Mutating a minibinder against a UrcA family protein

A phenylalanine on a loop of the target marks this site, where it meets the start of the binder's first helix. The target is a UrcA family protein from Alphaproteobacteria, and the binder is a helical minibinder of 69 residues. Every structure and every effect on binding here comes from a computational model's assessment of the interface, and none is measured.

Target sequence: MKKTVLLAGALLASLQSHAVTAQSLPRYDVKAHCREVAAFGGAFSESTMDGCMQMEQSAYDQLKRTFPDLSASMRKHCDEVASFGGHGSYSTLQGCIQMEQSSARRNAGTEFKY

Starting binder sequence: QFIDFSGLSDDELKSIAFRFVEAMILRNKGKNISLEDLLEEFERFAKYSGSEKYEIVKNYAIEYYKELQ

Folding the sequences together gives this model.
């Protein structure tokens, strides 16, 4: 086997790894989301904007580590929930995931009583 | 502007509930909004929904609020 063939194989493997990474965590327009939150139900609130951006950043940082390890169905489901109606939200994405995982734990321990 | 719940899928109803709860928590200026006050604000938010899906959205909001506590 020539070393040239091994190098070509390694480049193809890198491209496939890159494609998997690109599918992991969606890219949301967080500032647009938080502007909507800050204007919800009244005049624009700078403190709400700041709190929203901090909440989004915290959710994003946690999701970078945990989101790729979720099932494909949970990733797709919660991405649809988080991005419905316009700009996506990482805190909504995280909330969907947490609720699904909590429900799964409850369902595993629940028995119907006749 | 009102969102008519009647034509929305379950995922869309969840998204509305979660965004509502997040907005209410953040607008409470760092104080923990009570569930009672949250539900009062929900009634004002959704009073014109006119749909059995009102209760579905409300229940998603309650469940999510509890997850954040």
């Amino acid at each position: 086997m020539k070393k040239t063939v091994l190098l070509a194989g390694a480049l193809l493997a890198s491209l496939q790894s890159h494609a998997v990474t690109a599918q992991s965590l969606p890219r949301y327009d967080v500032k647009a989301h938080c502007r909507e939150v800050a204007a919800f139900g009244g005049a624009f609130s700078e403190s709400t904007m700041d709190g929203c951006m901090q909440m989004e950043q915290s959710a994003y940082d946690q999701l970078k580590r945990t989101f790729p390890d979720l099932s494909a169905s949970m990733r797709k489901h919660c991405d649809e929930v988080a991005s419905f109606g316009g700009h996506g939200s990482y805190s909504t994405l995280q909330g969907c995931i947490q609720m699904e995982q909590s429900s799964a734990r409850r369902n595993a321990g629940t028995e119907f009583k006749y | 502007q009102f969102i008519d719940f009647s034509g929305l899928s379950d995922d869309e109803l969840k998204s509305i509930a979660f965004r509502f709860v997040e907005a209410m928590i953040l607008r409470n200026k760092g104080k923990n909004i009570s569930l009672e006050d949250l539900l009062e604000e929900f009634e004002r938010f959704a009073k014109y929904s006119g749909s059995e899906k009102y209760e579905i959205v409300k229940n998603y909001a309650i469940e999510y609020y509890k997850e954040l506590q």

Each trial mutates the reference, meaning the best binder so far, and is judged against it. Mutated positions always belong to the binder.

Trial 1, p.Asp11Leu + p.Ile16Phe, leaves predicted binding about the same. In helix 1, Asp11 hydrogen-bonds to target His77 but lies near the like charge of target Glu80. Leu11 exchanges both for packing against target Glu80, Val81 and Phe84, while position 16 moves from target Phe84 to Val5. These changes may offset one another, and neither mutation is kept.

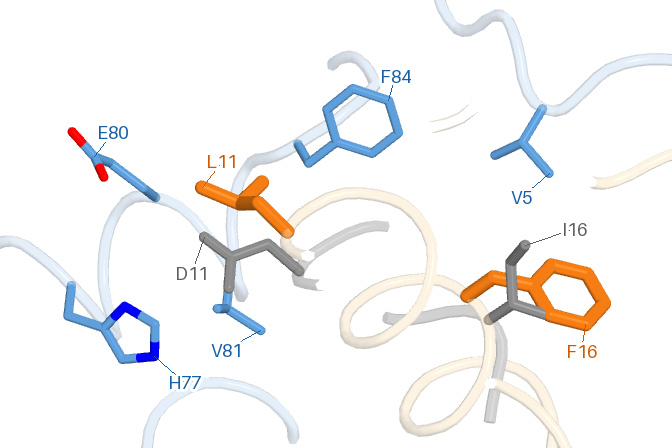
The p.Asp11Leu + p.Ile16Phe mutations, with old side chains in gray, new ones in orange, and target Val5, His77, Glu80, Val81 and Phe84 in blue. Each close-up shows one of several predicted models, with close polar atoms joined by dashes; the text counts only contacts that most of the models share.

Trial 2 makes p.Leu8Phe, with no appreciable predicted change. Leu8, in a loop, has no lasting target contact, whereas Phe8 reaches target Phe84. The added aromatic contact appears to be worth little, and Leu8 stays.

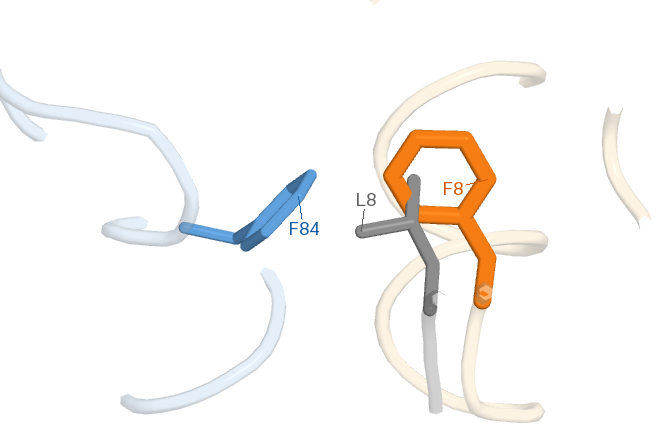
The p.Leu8Phe mutation beside target Phe84.

Trial 3, p.Glu12Met, gives a predicted loss. Glu12 in helix 1 rests against target Phe84, but the methionine variant cannot be placed on the target with confidence. There are no reliable new contacts to explain the result, and the mutation is dropped.

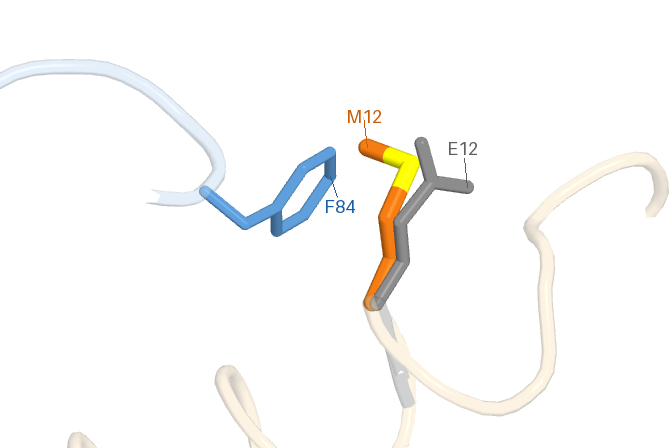
The p.Glu12Met variant laid onto the reference pose, with target Phe84.

Trial 4 combines p.Ser15Asp + p.Glu67Lys, and the result is a predicted loss. Ser15 in helix 1 hydrogen-bonds to the backbone of target Val81 and lies against Val81 and Phe84; binder Glu67 in helix 3 bonds to target Ser102. The variant's placement is uncertain. Burying a carboxylate among nonpolar groups could be costly, although the lysine may share the blame. The reference stands.

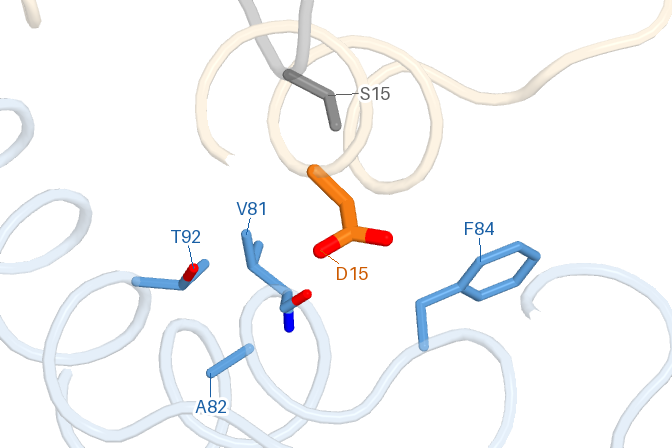
The p.Ser15Asp mutation with target Val81, Ala82, Phe84 and Thr92.

In trial 5, p.Arg19Leu + p.Glu67Trp is predicted to be roughly neutral. Arg19 in helix 1 hydrogen-bonds to target His33 and the backbone of Ala82 and His87, while Leu19 only grazes target His33, Val37 and Phe40. Trp67 trades the bond to target Ser102 for packing on Gln94, Gly95 and Gln98. Binder Glu63 also loses its salt bridge to target Arg106. New packing may compensate for lost polar contacts, but the pair is not adopted.

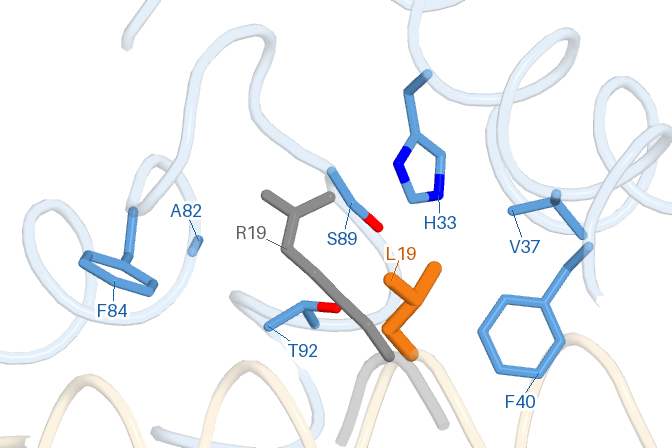
The p.Arg19Leu mutation among target His33, Val37, Phe40 and Ala82.

Trial 6, p.Ser9Pro + p.Glu67Ile, brings a predicted gain. Loop residue Ser9 has no steady partner, while Pro9 meets target Phe84 and may stiffen the approach to helix 1. Ile67 gives up the hydrogen bond to target Ser102 and settles against Gln98 and Met99, a plausible fit for a nonpolar side chain. The credit cannot be divided, and both mutations enter the reference.

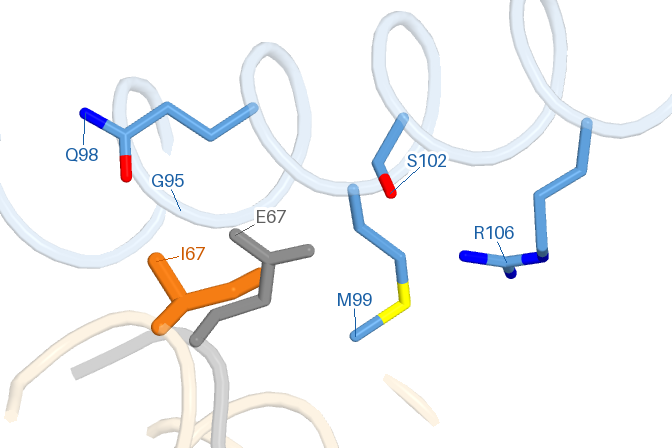
The p.Glu67Ile mutation with target Gln98, Met99 and Ser102.

Trial 7 tests p.Glu63Ala + p.Tyr64Leu and returns a predicted loss. In helix 3, Glu63 packs against target Met99 and forms a salt bridge with Arg106; alanine retains only a faint touch on that methionine. Leu64 still covers target Gly95 but lacks the tyrosine's hydrogen bond to the target Ser91 backbone. Either mutation could be responsible, and both are discarded.

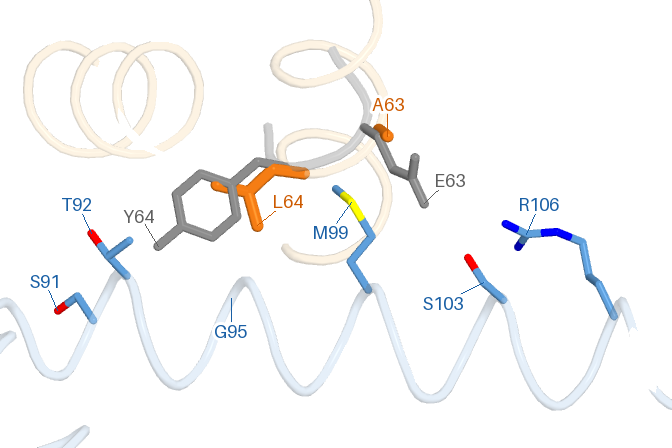
The p.Glu63Ala + p.Tyr64Leu mutations with target Ser91, Gly95, Met99 and Arg106.

Trial 8, p.Arg19Met, makes little predicted difference. The arginine's hydrogen bonds to target His33, Ala82 and His87 give way to packing on target Val37 and Phe40. This single mutation suggests that position 19 can use either the polar or the nonpolar groups around it. Arg19 remains.

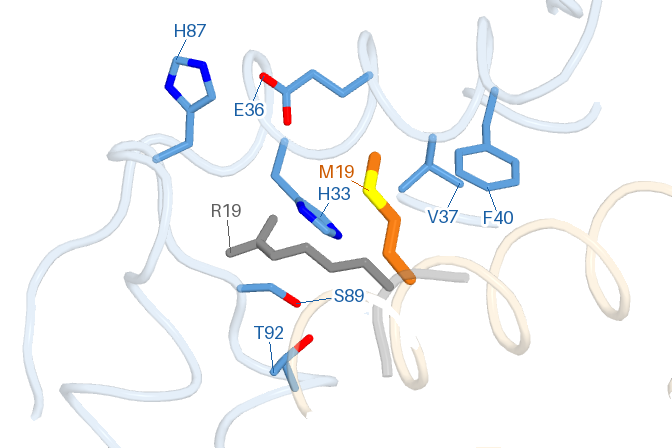
The p.Arg19Met mutation with target His33, Val37, Phe40 and His87.

Trial 9 introduces p.Glu22Tyr, for a predicted loss. In this reference, Glu22 of helix 1 hydrogen-bonds to target His33, touches Met55 and sits near the negative Glu56. Tyr22 keeps the contact with target Met55 and both packs against and bonds to Ser91, but binder Ala23 leaves target Phe40. The ring's bulk may outweigh any relief from charge repulsion, and it is set aside.

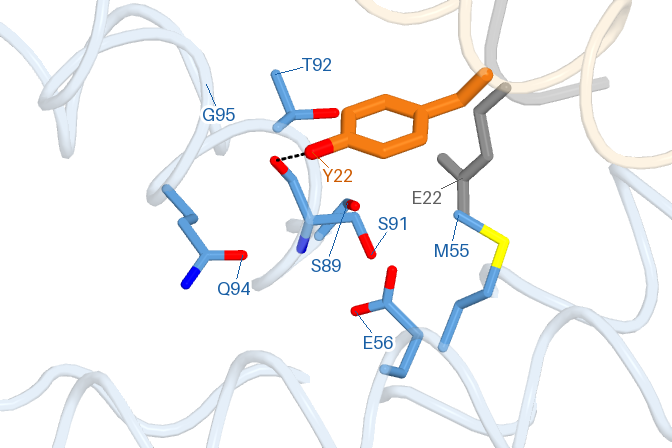
The p.Glu22Tyr mutation near target Met55, Glu56 and Ser91.

With p.Phe45Leu + p.Leu68Thr, trial 10 yields a predicted loss. Position 45 in helix 2 contacts target Phe40 with either side chain. In helix 3, Thr68 loses the leucine's contact with target Met55, and binder Tyr64 no longer bonds to target Ser91. Thinner hydrophobic coverage at either position is a possible cause. Neither mutation is carried forward.

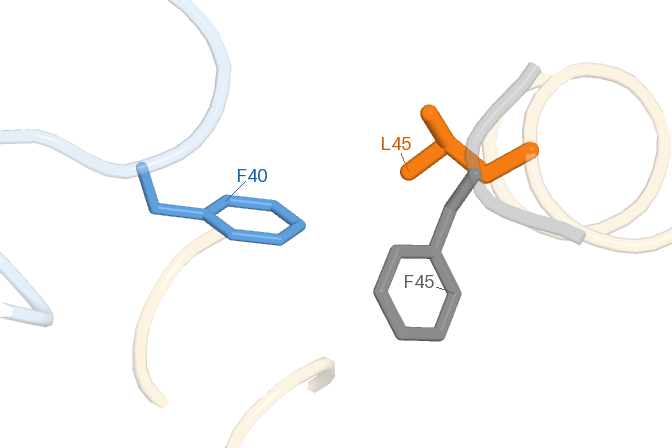
The p.Phe45Leu mutation beside target Phe40.

Trial 11 makes p.Asp11Thr, a predicted gain. Thr11 keeps the contact with target Val81 and packs against Glu80, where aspartate brings two negative charges together. Target Phe84 also regains binder Ser15 and loses binder Pro9. Relief of repulsion probably helps, yet leucine removes the same charge without benefit in trial 1, so threonine's smaller, partly polar side chain may matter, or the accompanying mutation may mask an effect there. Thr11 joins the reference.

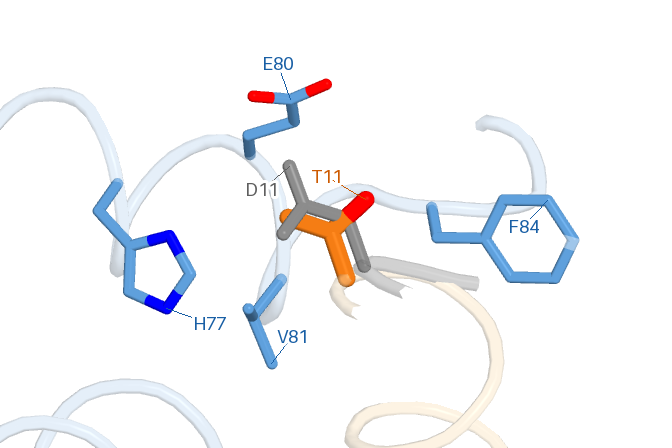
The p.Asp11Thr mutation with target His77, Glu80, Val81 and Phe84.

Trial 12, p.Ser15Met, produces a predicted loss. Methionine still lies against target Val81 and Phe84 but cannot supply the serine's hydrogen bond to the Val81 backbone. Binder Arg19 and Arg27 lose hydrogen bonds too. The position seems to suit a small hydrogen-bond donor, which also fits the aspartate result in trial 4. Ser15 is retained.

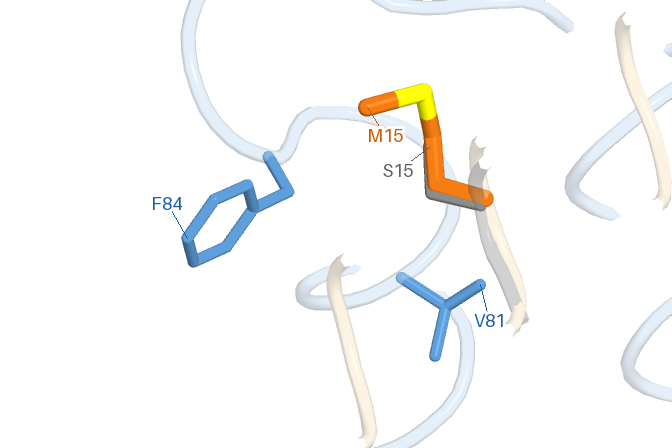
The p.Ser15Met mutation with target Val81 and Phe84.

In trial 13, p.Tyr60Ala leads to a predicted loss. Tyr60 in helix 3 leans on target Met99, which alanine scarcely reaches, and binder Lys14 loses its bond to target His77. A new contact between binder Phe20 and target Phe40 apparently does not make up for uncovering the methionine. The tyrosine stays.

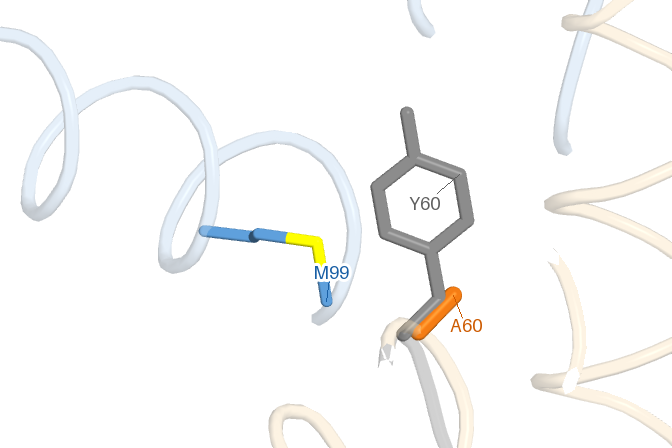
The p.Tyr60Ala mutation beside target Met99.

Trial 14 tests p.Glu22Asn and returns a predicted gain. Glu22 now hydrogen-bonds to target His33 and Ser91. Asn22 keeps the bond to target Ser91 and the packing on Met55, while shedding the His33 bond and the charge near Glu56. Binder Arg27 and Tyr64 also lose bonds to the target backbone, so the benefit plausibly comes from removing repulsion without adding bulk. This variant becomes the reference.

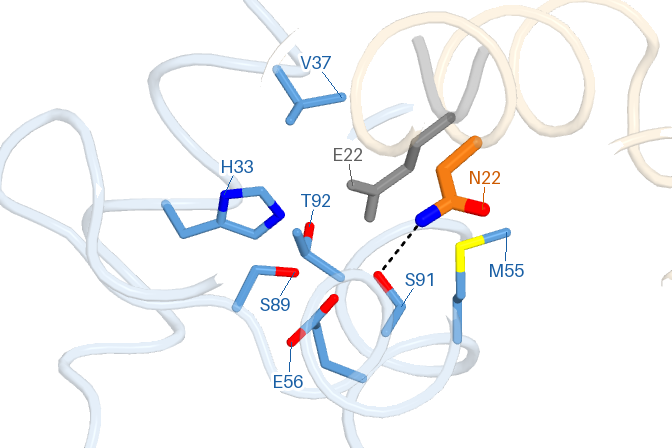
The p.Glu22Asn mutation with target His33, Met55, Glu56 and Ser91.

Trial 15, p.Phe18Ile, gives a predicted gain. From the middle of helix 1, both side chains contact target Thr92, Gly95, Cys96 and Met99, though isoleucine no longer reaches Val81. Binder Tyr64 picks up target Met99, and binder Arg19 loses its bond to target His33. The smaller side chain may let the helices settle together more comfortably. Ile18 is carried forward.

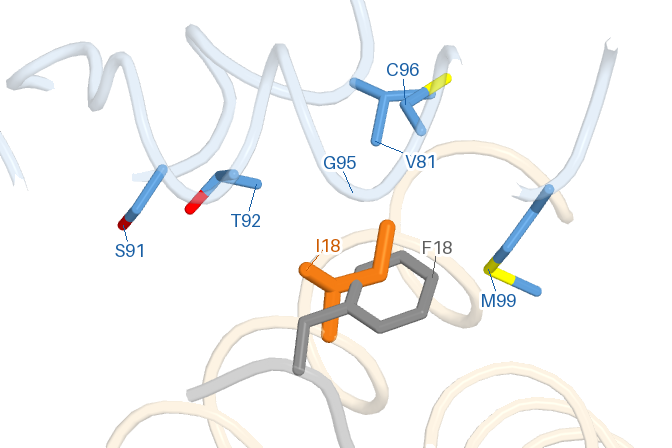
The p.Phe18Ile mutation with target Val81, Thr92, Gly95, Cys96 and Met99.

Trial 16 introduces p.Asn22Phe, and a predicted loss follows. Phe22 touches target Met55 and Ser91 but forfeits the asparagine's hydrogen bond to that serine. Since tyrosine also fares poorly despite making a hydrogen bond, ring size is the likelier shared problem. Asn22 stays.

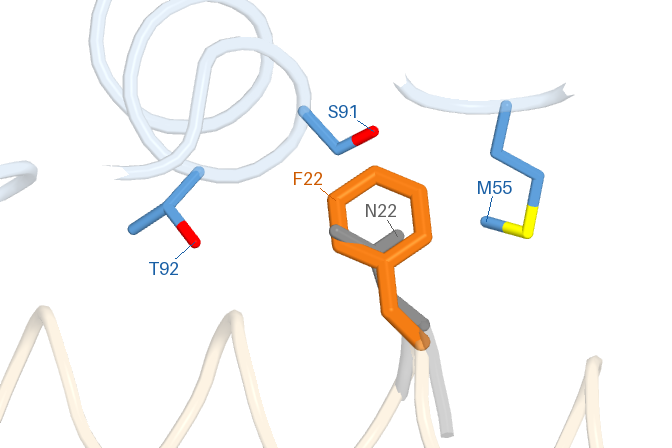
The p.Asn22Phe mutation near target Met55, Ser91 and Thr92.

In trial 17, p.Lys14Leu leaves predicted binding essentially level. Lys14 in helix 1 hydrogen-bonds to target His77, forms a salt bridge with Glu100 and lies along Val81 and Met99. Leucine preserves only the packing, which suggests that the lysine's hydrocarbon stem supplies much of its value. The reference is unchanged.

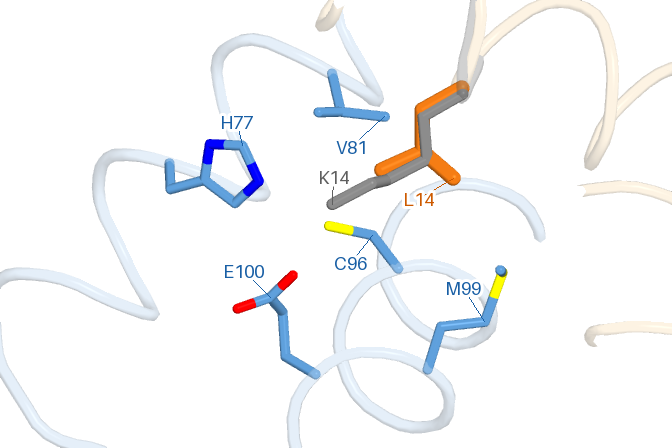
The p.Lys14Leu mutation with target His77, Val81, Met99 and Glu100.

Trial 18, p.Arg27Lys, shows no real predicted change. At this stage neither side chain at this helix 1 position holds a target contact, and the positive charge is conserved. Arg27 is kept.

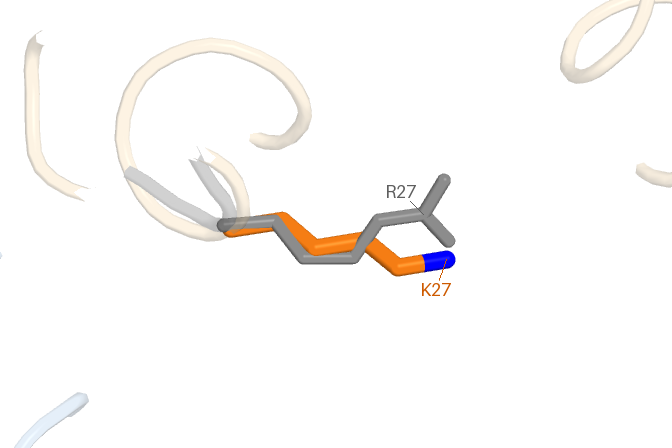
The p.Arg27Lys mutation, with no target residue near enough to draw.

Trial 19 combines p.Arg19Lys + p.Glu40Lys, and the prediction is about even. Arg19 hydrogen-bonds to the backbone of target Ala82, Phe84 and His87; lysine keeps the bond to target Phe84 and rests on Thr92. Binder position 40, in helix 2, has no steady target contact before or after. The result fits the earlier tolerance at position 19, and neither mutation is adopted.

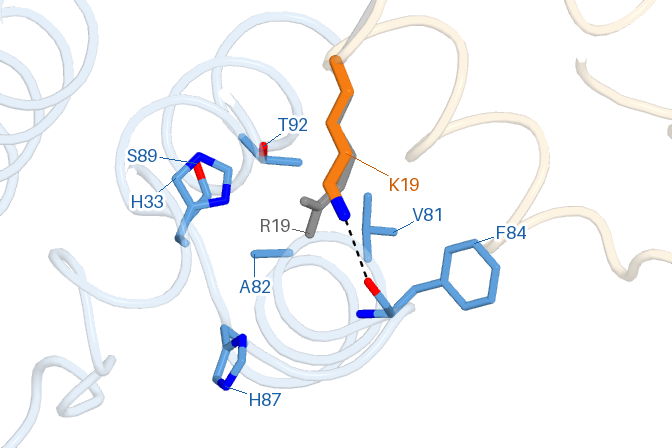
The p.Arg19Lys mutation with target Ala82, Phe84, His87 and Thr92.

The best design overall is the reference from trial 15, carrying p.Ser9Pro + p.Asp11Thr + p.Phe18Ile + p.Glu22Asn + p.Glu67Ile. It shows a large predicted gain over the start, and its interface is modelled with confidence.

Final binder sequence: QFIDFSGLPDTELKSIAIRFVNAMILRNKGKNISLEDLLEEFERFAKYSGSEKYEIVKNYAIEYYKILQ

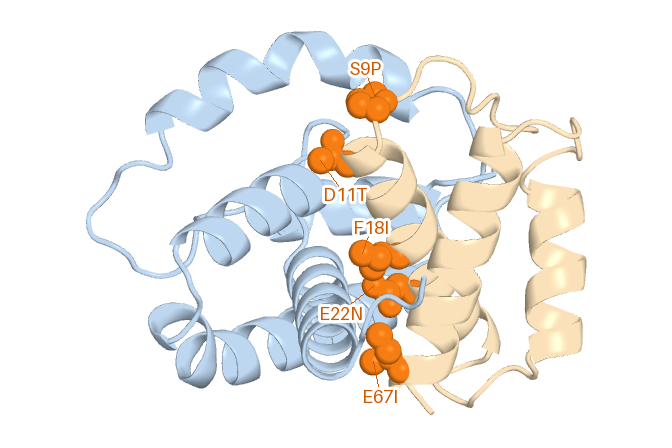
The whole final complex, with the target in pale blue, the binder in pale orange and side chains that differ from the start as orange spheres.

The predictions favor an interface carried by binder helices 1 and 3. On helix 1, they prefer compact, uncharged polar residues facing the target's acids: Thr11 near target Glu80, and Asn22 near target Glu56, where it bonds to Ser91. Between these, they favor a small donor, Ser15, at the target Val81 backbone, and a branched aliphatic residue, Ile18, over target Thr92, Gly95, Cys96 and Met99. Binder Glu12 and Ile16 lie against target Phe84, while binder Ile25 and Leu26, both untested, cover target Met55.

On helix 3, the favored design surrounds target Met99 with binder Tyr60, Glu63, Tyr64 and Ile67, with Glu63 also pairing with target Arg106. Of these, only Tyr60 is tested alone. Binder positions 14 and 19 appear to accept either basic or sizeable nonpolar side chains. The predictions argue against aromatic rings at binder position 22, methionine at 12 or 15, acids facing target Glu56 or Glu80, and trimming Tyr60 to alanine. Less certainly, because the mutations come in pairs, they also disfavor aspartate at 15, lysine at 67 and smaller side chains at 45, 63, 64 and 68.